The chemical problem at this site is to bury an uneven surface of strands and loops, where aliphatic side chains and prolines lie among exposed backbone groups and scattered charges. A binder must cover the nonpolar patches while compensating any polar group it strips of water. The target is a glycosyl hydrolase from an Acidobacteriota bacterium, or possibly one domain of it, and the binder is a 67-residue minibinder.

Target sequence: MALPAGTNGPNGLAADPGDPRRLYLAAWGVATPGGDTGGGIFLSTDAGATWTSVLPQSQHVYDVTIDPRDGSTVYASGFDQAAYRSADRGLTWTRLRGFNFKWGHRVIPDVADPSKVYVTTFGGSVWHGPATGDPAAVEDVVRGAAALER

Starting binder: HFFFSNSAWRKEILELYNLLSKSYAEFYKEQLEEAKKLGDPDSEDFIKSVIAYEEIQEKRFKKALGL

The two are predicted to dock like this:
Amino acid sequence: MALPAGTNGPNGLAADPGDPRRLYLAAWGVATPGGDTGGGIFLSTDAGATWTSVLPQSQHVYDVTIDPRDGSTVYASGFDQAAYRSADRGLTWTRLRGFNFKWGHRVIPDVADPSKVYVTTFGGSVWHGPATGDPAAVEDVVRGAAALER
Amino acid sequence: HFFFSNSAWRKEILELYNLLSKSYAEFYKEQLEEAKKLGDPDSEDFIKSVIAYEEIQEKRFKKALGL
């Protein structure tokens, strides 16, 4: 399998629930004097034969997650502001506000409450809150998951 | 253009998936039992969500690869 050129190896992989050829890959970039380059989230529509960059990242990414109830909703997590969300099958992305601890690890959809997610972190505990983020949160990197729980 | 059915290629993708994902499900099943012993419902709810997601993704990923 050919991974995207200029990546430093994969860290996360997910398959679209409605299209067996659509895959998402989280891969690290290669270090340069200006930061990492060539990493991020990649999309394949040919079962991993070719990849297109859909969320370039200059820091490590660790996972990509597809909402099991809504294949149009995709999450990314990594070391640049914790987490991102797409509502259009990975074509455009926004930062997931309220989950703003710098070192995100995974986004896990809440099986009991489809309006919420968990965000795991490296050193910042587990956050639990709205799947679309908190629109009132701007730079709340220290706010705990309990503040978003309801 | 059509989906390739080369089994060696599909095996590489499955091996990558197994490397990245398999240990999480087994680990979290053990953690669920520990959370139950401690009576920590927030940890139980989180761990149940991880397990449910991992099982769903495993099934969908195998289906995507024709397995």

All structures and outcomes here come from a prediction model, and real binding may differ. Each variant is compared with the reference, the best design up to that point, and substitutions always refer to the binder.

## Variant 1: A52S and Y53E

In the binder's second helix, Ala52 rests on target Val111 and Tyr53 on target Thr65 and Pro109. The variant carrying A52S and Y53E is predicted to bind more loosely than the reference and is set aside. It has no reliable pose. Exchanging a ring for a carboxylate beside largely nonpolar residues may be costly, although the serine could also contribute.

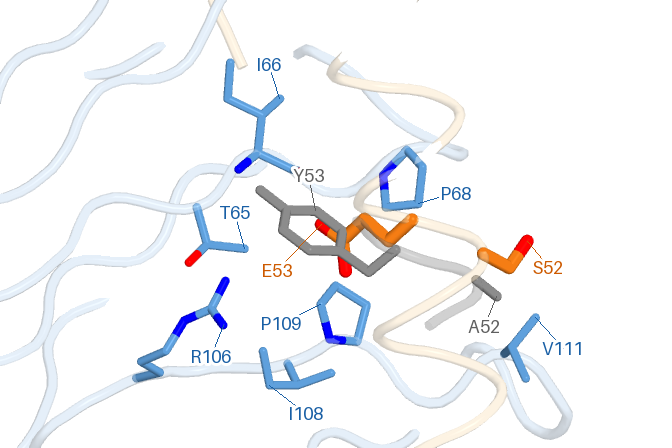
Y53E and A52S are overlaid on the earlier pose near target Thr65, Pro109 and Val111, with old side chains gray, new ones orange and target residues blue. In every panel, a dashed line is a polar contact in that particular model; the text counts only contacts that most of the models share.

## Variant 2: H1S and D45R

The binder's terminal His1 has no lasting contact, and Asp45, in the second helix, grazes target Tyr118. With H1S and D45R, the complex is expected to be more stable, and this becomes the reference. Ser1 remains free, while Arg45 forms a salt bridge with target Asp110 and lies against Ala112. The pose shifts, and binder Arg60 gains a hydrogen bond to the backbone of target Ile66. Charge reversal beside an aspartate is the likeliest explanation.

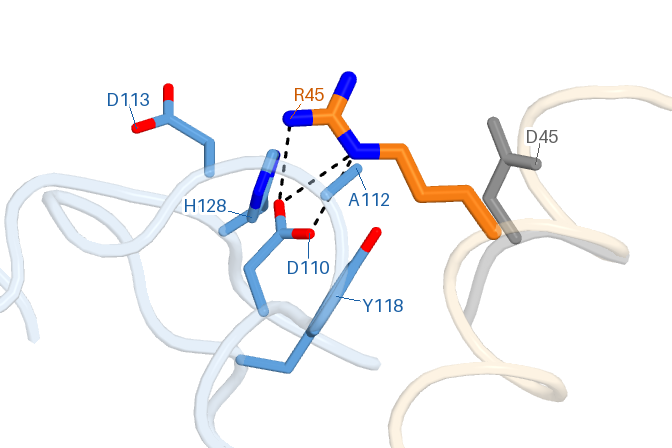
D45R is shown with target Asp110, Ala112 and Tyr118.

## Variant 3: R10M and Y17F

In the binder's first helix, Arg10 touches target Ala47 and Gly48, and Tyr17 touches target Gly12 and Leu13; they hydrogen-bond to the backbone of Ala47 and Asn11, respectively. The R10M/Y17F variant gains predicted affinity and is carried forward. Both hydrogen bonds disappear, but Met10 meets target Leu13, Leu23 and Gly48, and Phe17 covers target Asn11, Gly12 and Leu13. Nonpolar burial around these leucines may outweigh the lost bonds.

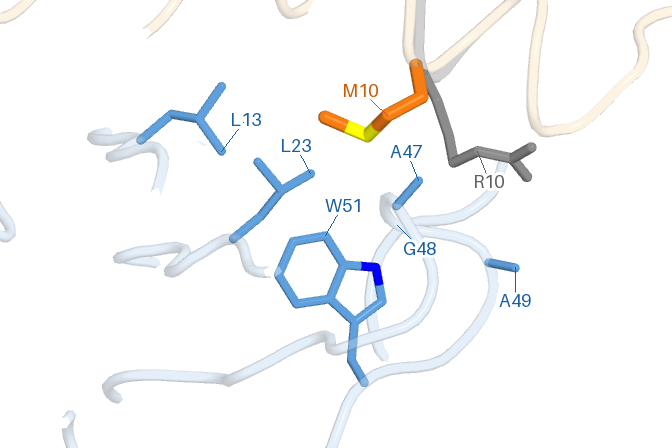
R10M is shown among target Leu13, Leu23, Ala47 and Gly48.

## Variant 4: L14T and A52V

Binder Leu14, in the first helix, leans on target Leu13, and binder Ala52 on target Val111. The computed outcome of L14T with A52V is a large loss, so the reference stands. Val52 keeps its partner, but Thr14 scarcely reaches target Leu13, and in the shifted pose binder Met10 leaves both target leucines. The hydrophobic cluster appears to loosen; both new residues are also β-branched, which tends to destabilize helices.

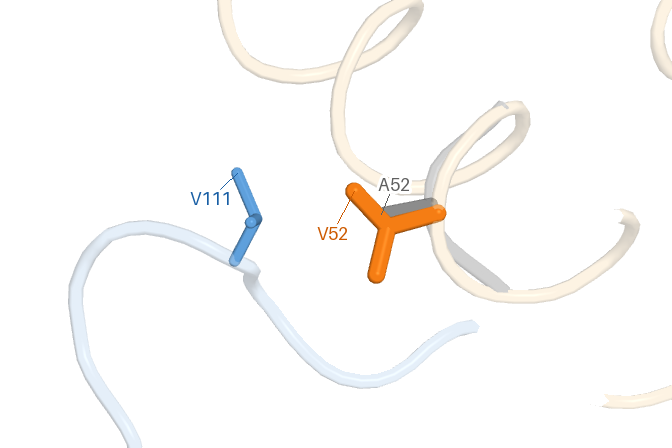
A52V is shown beside target Val111.

## Variant 5: M10F and F46V

Binder Met10 sits against target Leu13, Leu23 and Gly48, while Phe46, in the second helix, covers target Tyr118, Thr120 and Val126. Following M10F and F46V, the modelled complex is much less stable, and neither is kept. No dependable pose emerges. A rigid ring may not fit where flexible methionine does, or valine may leave the Tyr118 patch uncovered; the two effects cannot be separated.

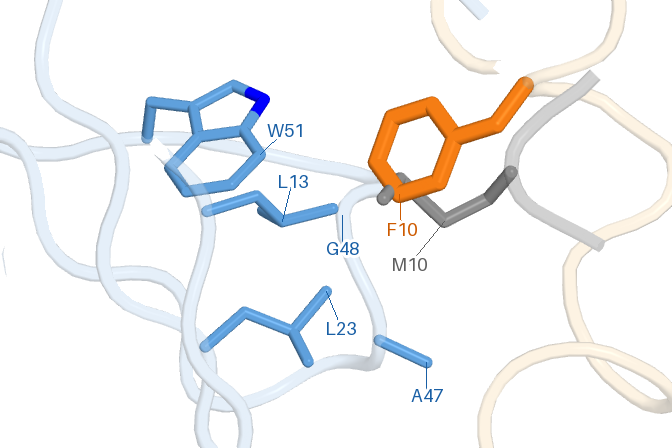
M10F is shown near target Leu13, Leu23 and Trp51.

## Variant 6: Y24E and A64L

Binder Tyr24, in the first helix, has no steady partner, and Ala64, late in the second, brushes target Ala15 and Pro20. With Y24E and A64L, the binder is predicted to rank above the reference, which it replaces. Leu64 settles on target Pro20, and Glu24 just reaches target Arg106, suggesting better burial and perhaps some charge attraction. Binder Phe4 and Met10 also gain contact with target Trp51, while binder Arg60 loses its hydrogen bond to Ile66.

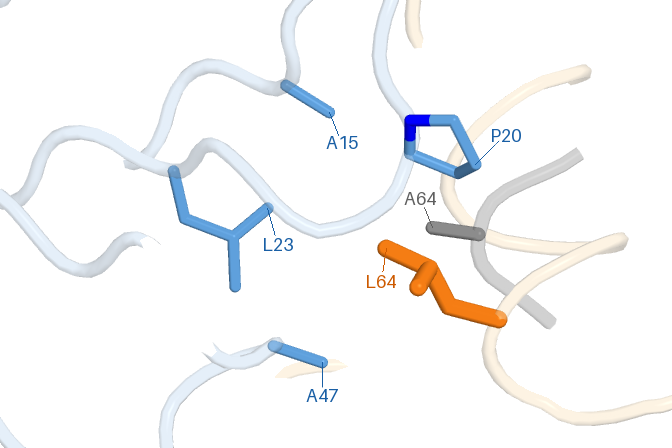
A64L is shown with target Ala15, Pro20 and Leu23.

## Variant 7: A52Y and R60A

Binder Ala52 touches only target Val111, and binder Arg60 now lies along target Ala15 and Pro17. Combining A52Y with R60A yields a tighter predicted binder, the new reference. Tyr52 spans target Pro68, Arg69 and Val111, Ala60 meets target Pro20, and binder Leu64 extends to target Arg21 and Leu23. The added surface may help, as may removing a bulky charge so that the helix can settle.

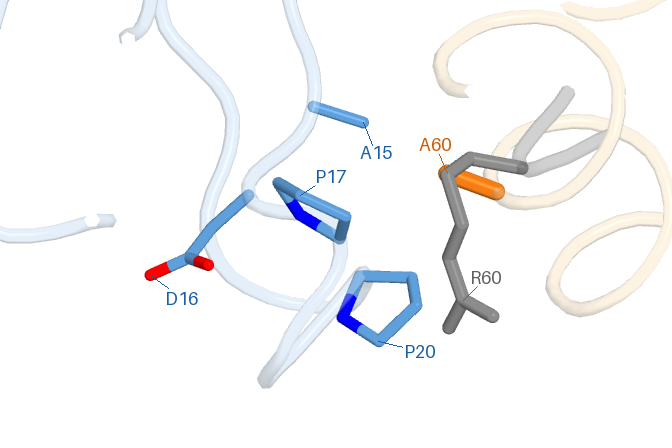
R60A is shown near target Ala15, Pro17 and Pro20.

## Variant 8: F2Y and F3P

In the binder's short strand, Phe2 contacts target Pro4 and Phe42, and Phe3 contacts target Thr50. If the binder acquires F2Y and F3P, the complex is expected to be about as stable as before, and the reference is retained. Tyr2 skims target Met1 and Ala2, and Pro3 has no regular partner. The original contacts seem to contribute little in this background.

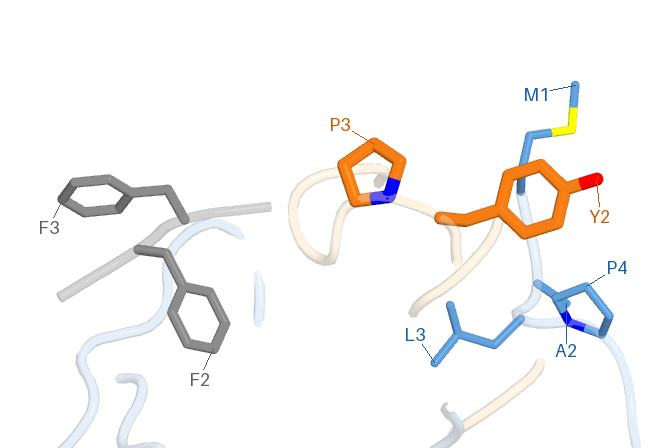
F2Y and F3P are shown near target Met1 to Pro4, with the old binder overlaid on the new pose.

## Variant 9: N6L and F17V

Asn6, in a binder loop, hydrogen-bonds to the backbone of target Ala2, and binder Phe17 covers target Gly12 and Leu13. The N6L/F17V variant loses predicted affinity and is dropped. Leu6 trades the bond for contact with target Ala47, and Val17 reaches only target Leu13. Valine probably cannot cover the flat surface at glycine as a ring does, though the missing bond may also matter.

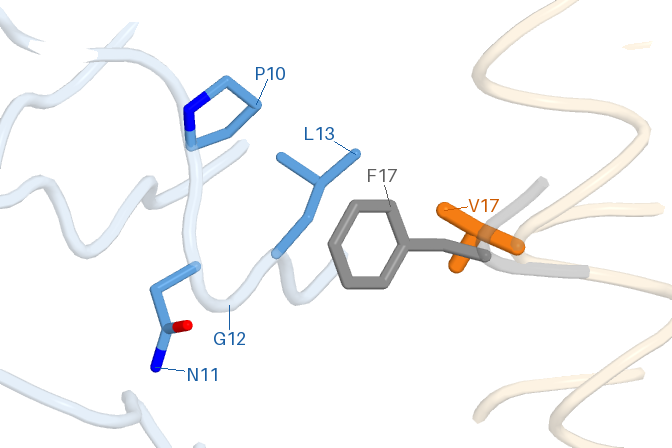
F17V is shown beside target Asn11, Gly12 and Leu13.

## Variant 10: F4L and V50N

Binder Phe4, in the strand, touches target Leu3 and Trp51, and Val50, in the second helix, touches target Ile108. For F4L with V50N, the computed result is essentially a draw, leaving the reference in place. Leu4 loses steady contact, while Asn50 stays against target Ile108, which binder Tyr53 now also reaches. That extra cover may offset the more polar side chain.

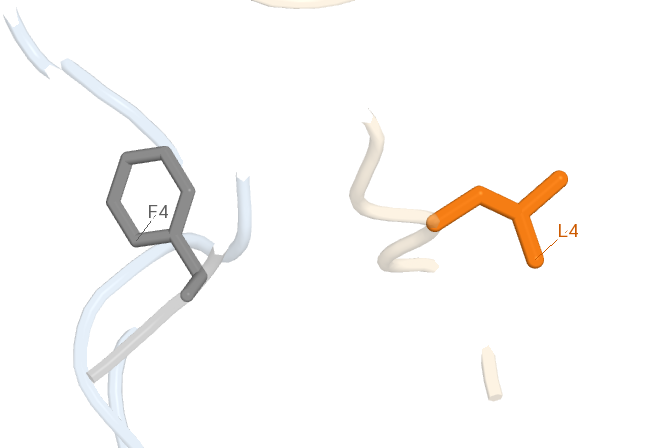
F4L is shown with the old binder overlaid on the new pose and no target residue near enough to draw.

## Variant 11: W9F and E54D

Binder Trp9, in the first helix, contacts target Met1, Leu3 and Pro10, and Glu54, in the second, forms a salt bridge with target Arg106. After W9F and E54D, the modelled complex is about equally stable, and neither is adopted. Phe9 retains only target Leu3, while Asp54 preserves the bridge. Charge appears to matter more than length at position 54.

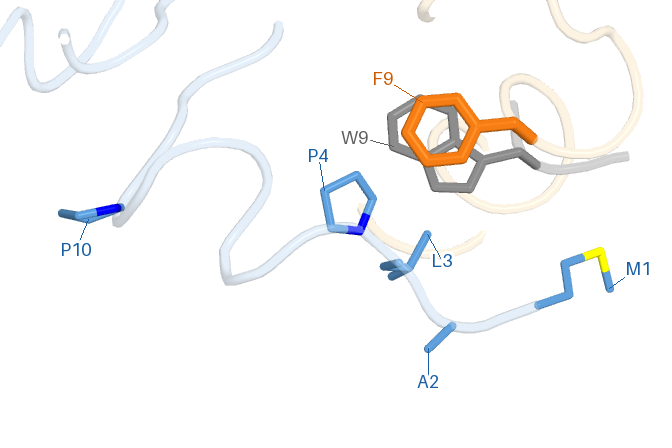
W9F is shown with target Met1, Leu3 and Pro10.

## Variant 12: F2M and L64A

Binder Phe2 rests on target Pro4 and Phe42, and binder Leu64 on target Pro20, Arg21 and Leu23. With F2M and L64A, the binder likely ranks alongside the reference in predicted affinity and does not displace it. Met2 lightly touches target Thr50, Trp51 and Thr52, and Ala64 keeps only Pro20. Compensation is possible, since binder Leu14 takes up target Leu23 and binder Ser5 bonds to the backbone of target Gly48.

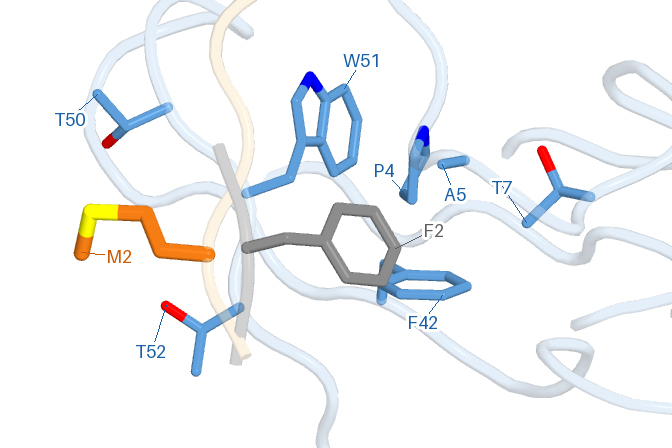
F2M is shown near target Pro4, Phe42, Thr50 and Trp51.

## Variant 13: F4L and I56A

Binder Phe4 contacts target Leu3 and Trp51, and Ile56, in the second helix, bridges target Pro17 and Pro68. Pairing F4L with I56A gives a binder predicted to be about as tight as the reference, which stays. Leu4 again disengages, Ala56 keeps only Pro17, and binder Tyr53 loses a hydrogen bond to the backbone of target Ile66. The contacts do not explain why these losses cost so little.

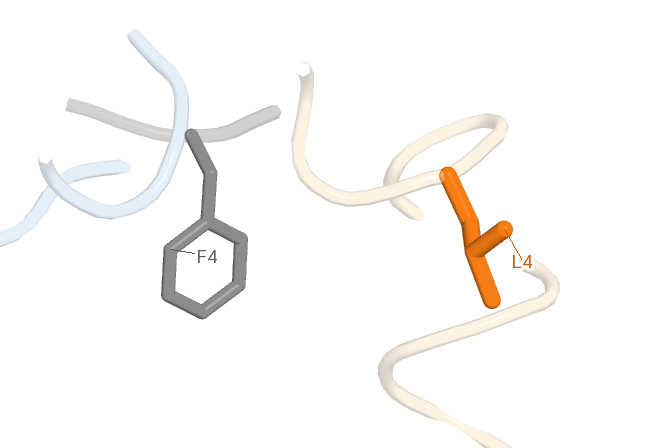
F4L appears with the old binder superimposed on the new pose, too far from the target for any of its residues to be drawn.

## Variant 14: F17Y and I56V

Binder Phe17 lies on target Gly12 and Leu13, and binder Ile56 on target Pro17 and Pro68. Given F17Y and I56V, the complex is expected to keep roughly its stability, so the reference is unchanged. Both new residues retain those partners. The ring at position 17 seems to matter more than its hydroxyl, which hints that R10M drove the gain in variant 3.

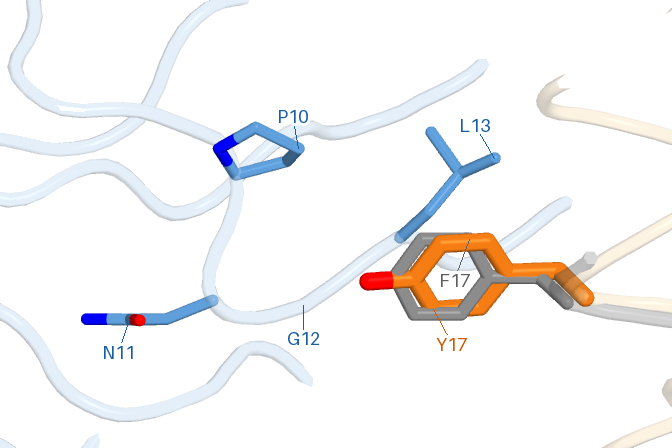
F17Y is shown with target Asn11, Gly12 and Leu13.

## Variant 15: F3V and Y52I

Binder Phe3 touches target Thr50, and binder Tyr52 spans target Pro68, Arg69 and Val111. The F3V/Y52I variant roughly keeps its predicted affinity and is not taken further. Val3 has no lasting contact, and Ile52 holds only Val111. Tyrosine's longer reach thus seems dispensable, and tolerance of β-branched isoleucine points to L14T as the likelier cause of the loss in variant 4.

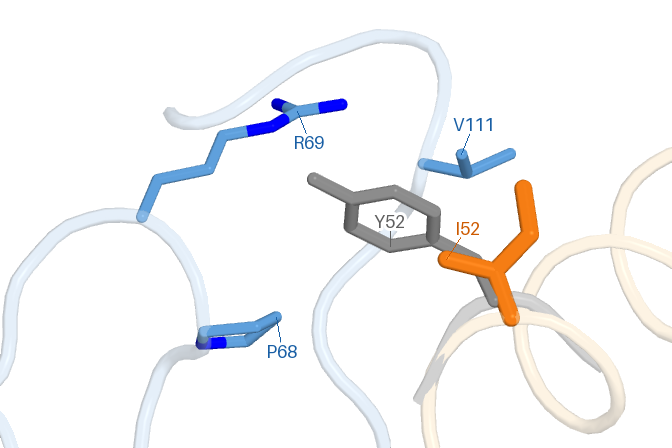
Y52I is shown beside target Pro68, Arg69 and Val111.

## Variant 16: I13L and L16R

In the binder's first helix, Ile13 only grazes target Pro10 and Leu13, and Leu16 has no steady partner. The computed outcome of I13L with L16R is a gain, and both are kept. Binder Leu13 now packs against both target residues, and Arg16 brushes Pro10. Binder Phe3 gains target Pro4 and Phe42, and binder Ser1 forms a backbone hydrogen bond with target Ser53. Leucine's shape may seat the helix and neighboring strand better, although neither substitution is tested alone.

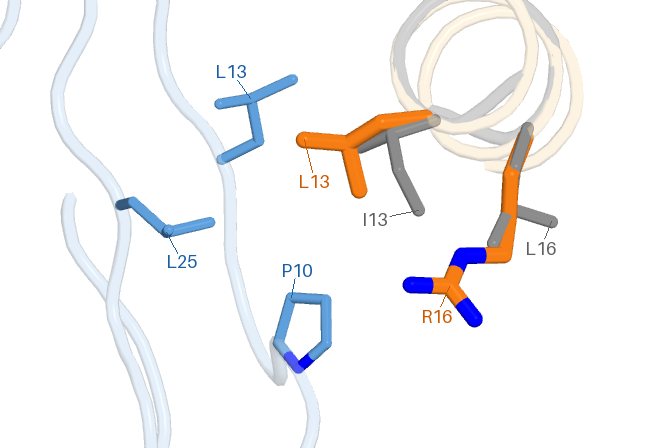
I13L and L16R are shown with target Pro10, Leu13 and Leu25.

## The final design and what the site favors

Variant 16 is the best design overall, with a confidently modelled interface and far better predicted binding than the start. It carries H1S, R10M, I13L, L16R, Y17F, Y24E, D45R, A52Y, R60A and A64L.

Final binder: SFFFSNSAWMKELLERFNLLSKSEAEFYKEQLEEAKKLGDPDSERFIKSVIYYEEIQEKAFKKLLGL

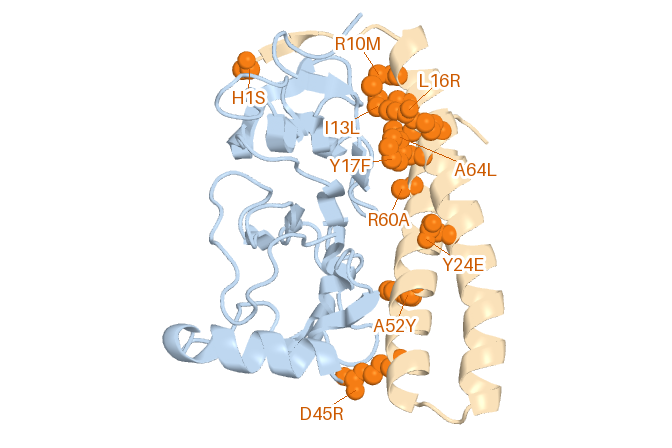
The final complex is shown with the target pale blue, the binder pale orange and side chains that differ from the start as orange spheres.

Because every variant pairs two substitutions, preferences at single positions remain inferences. On the binder's first helix, the predictions favor a nonpolar face over the target's Pro10 to Leu13 segment and nearby Trp51: methionine at 10, leucine at 13 and 14, and an aromatic ring at 17. On the second helix, they favor arginine at 45 opposite target Asp110, an acid at 54 opposite target Arg106, and retained rings at 46 and 53, over target Tyr118 and Thr65 respectively. Tyrosine or isoleucine suits binder position 52, and alanine suits 60.

The binder's strand pairs with the target backbone around Trp51, but its side chains at 2 to 4 appear tolerant, as do positions 9, 50, 56 and 64. The predictions argue against smaller residues at binder positions 14, 17 and 46, a rigid ring at 10, and an acid at 45 or 53.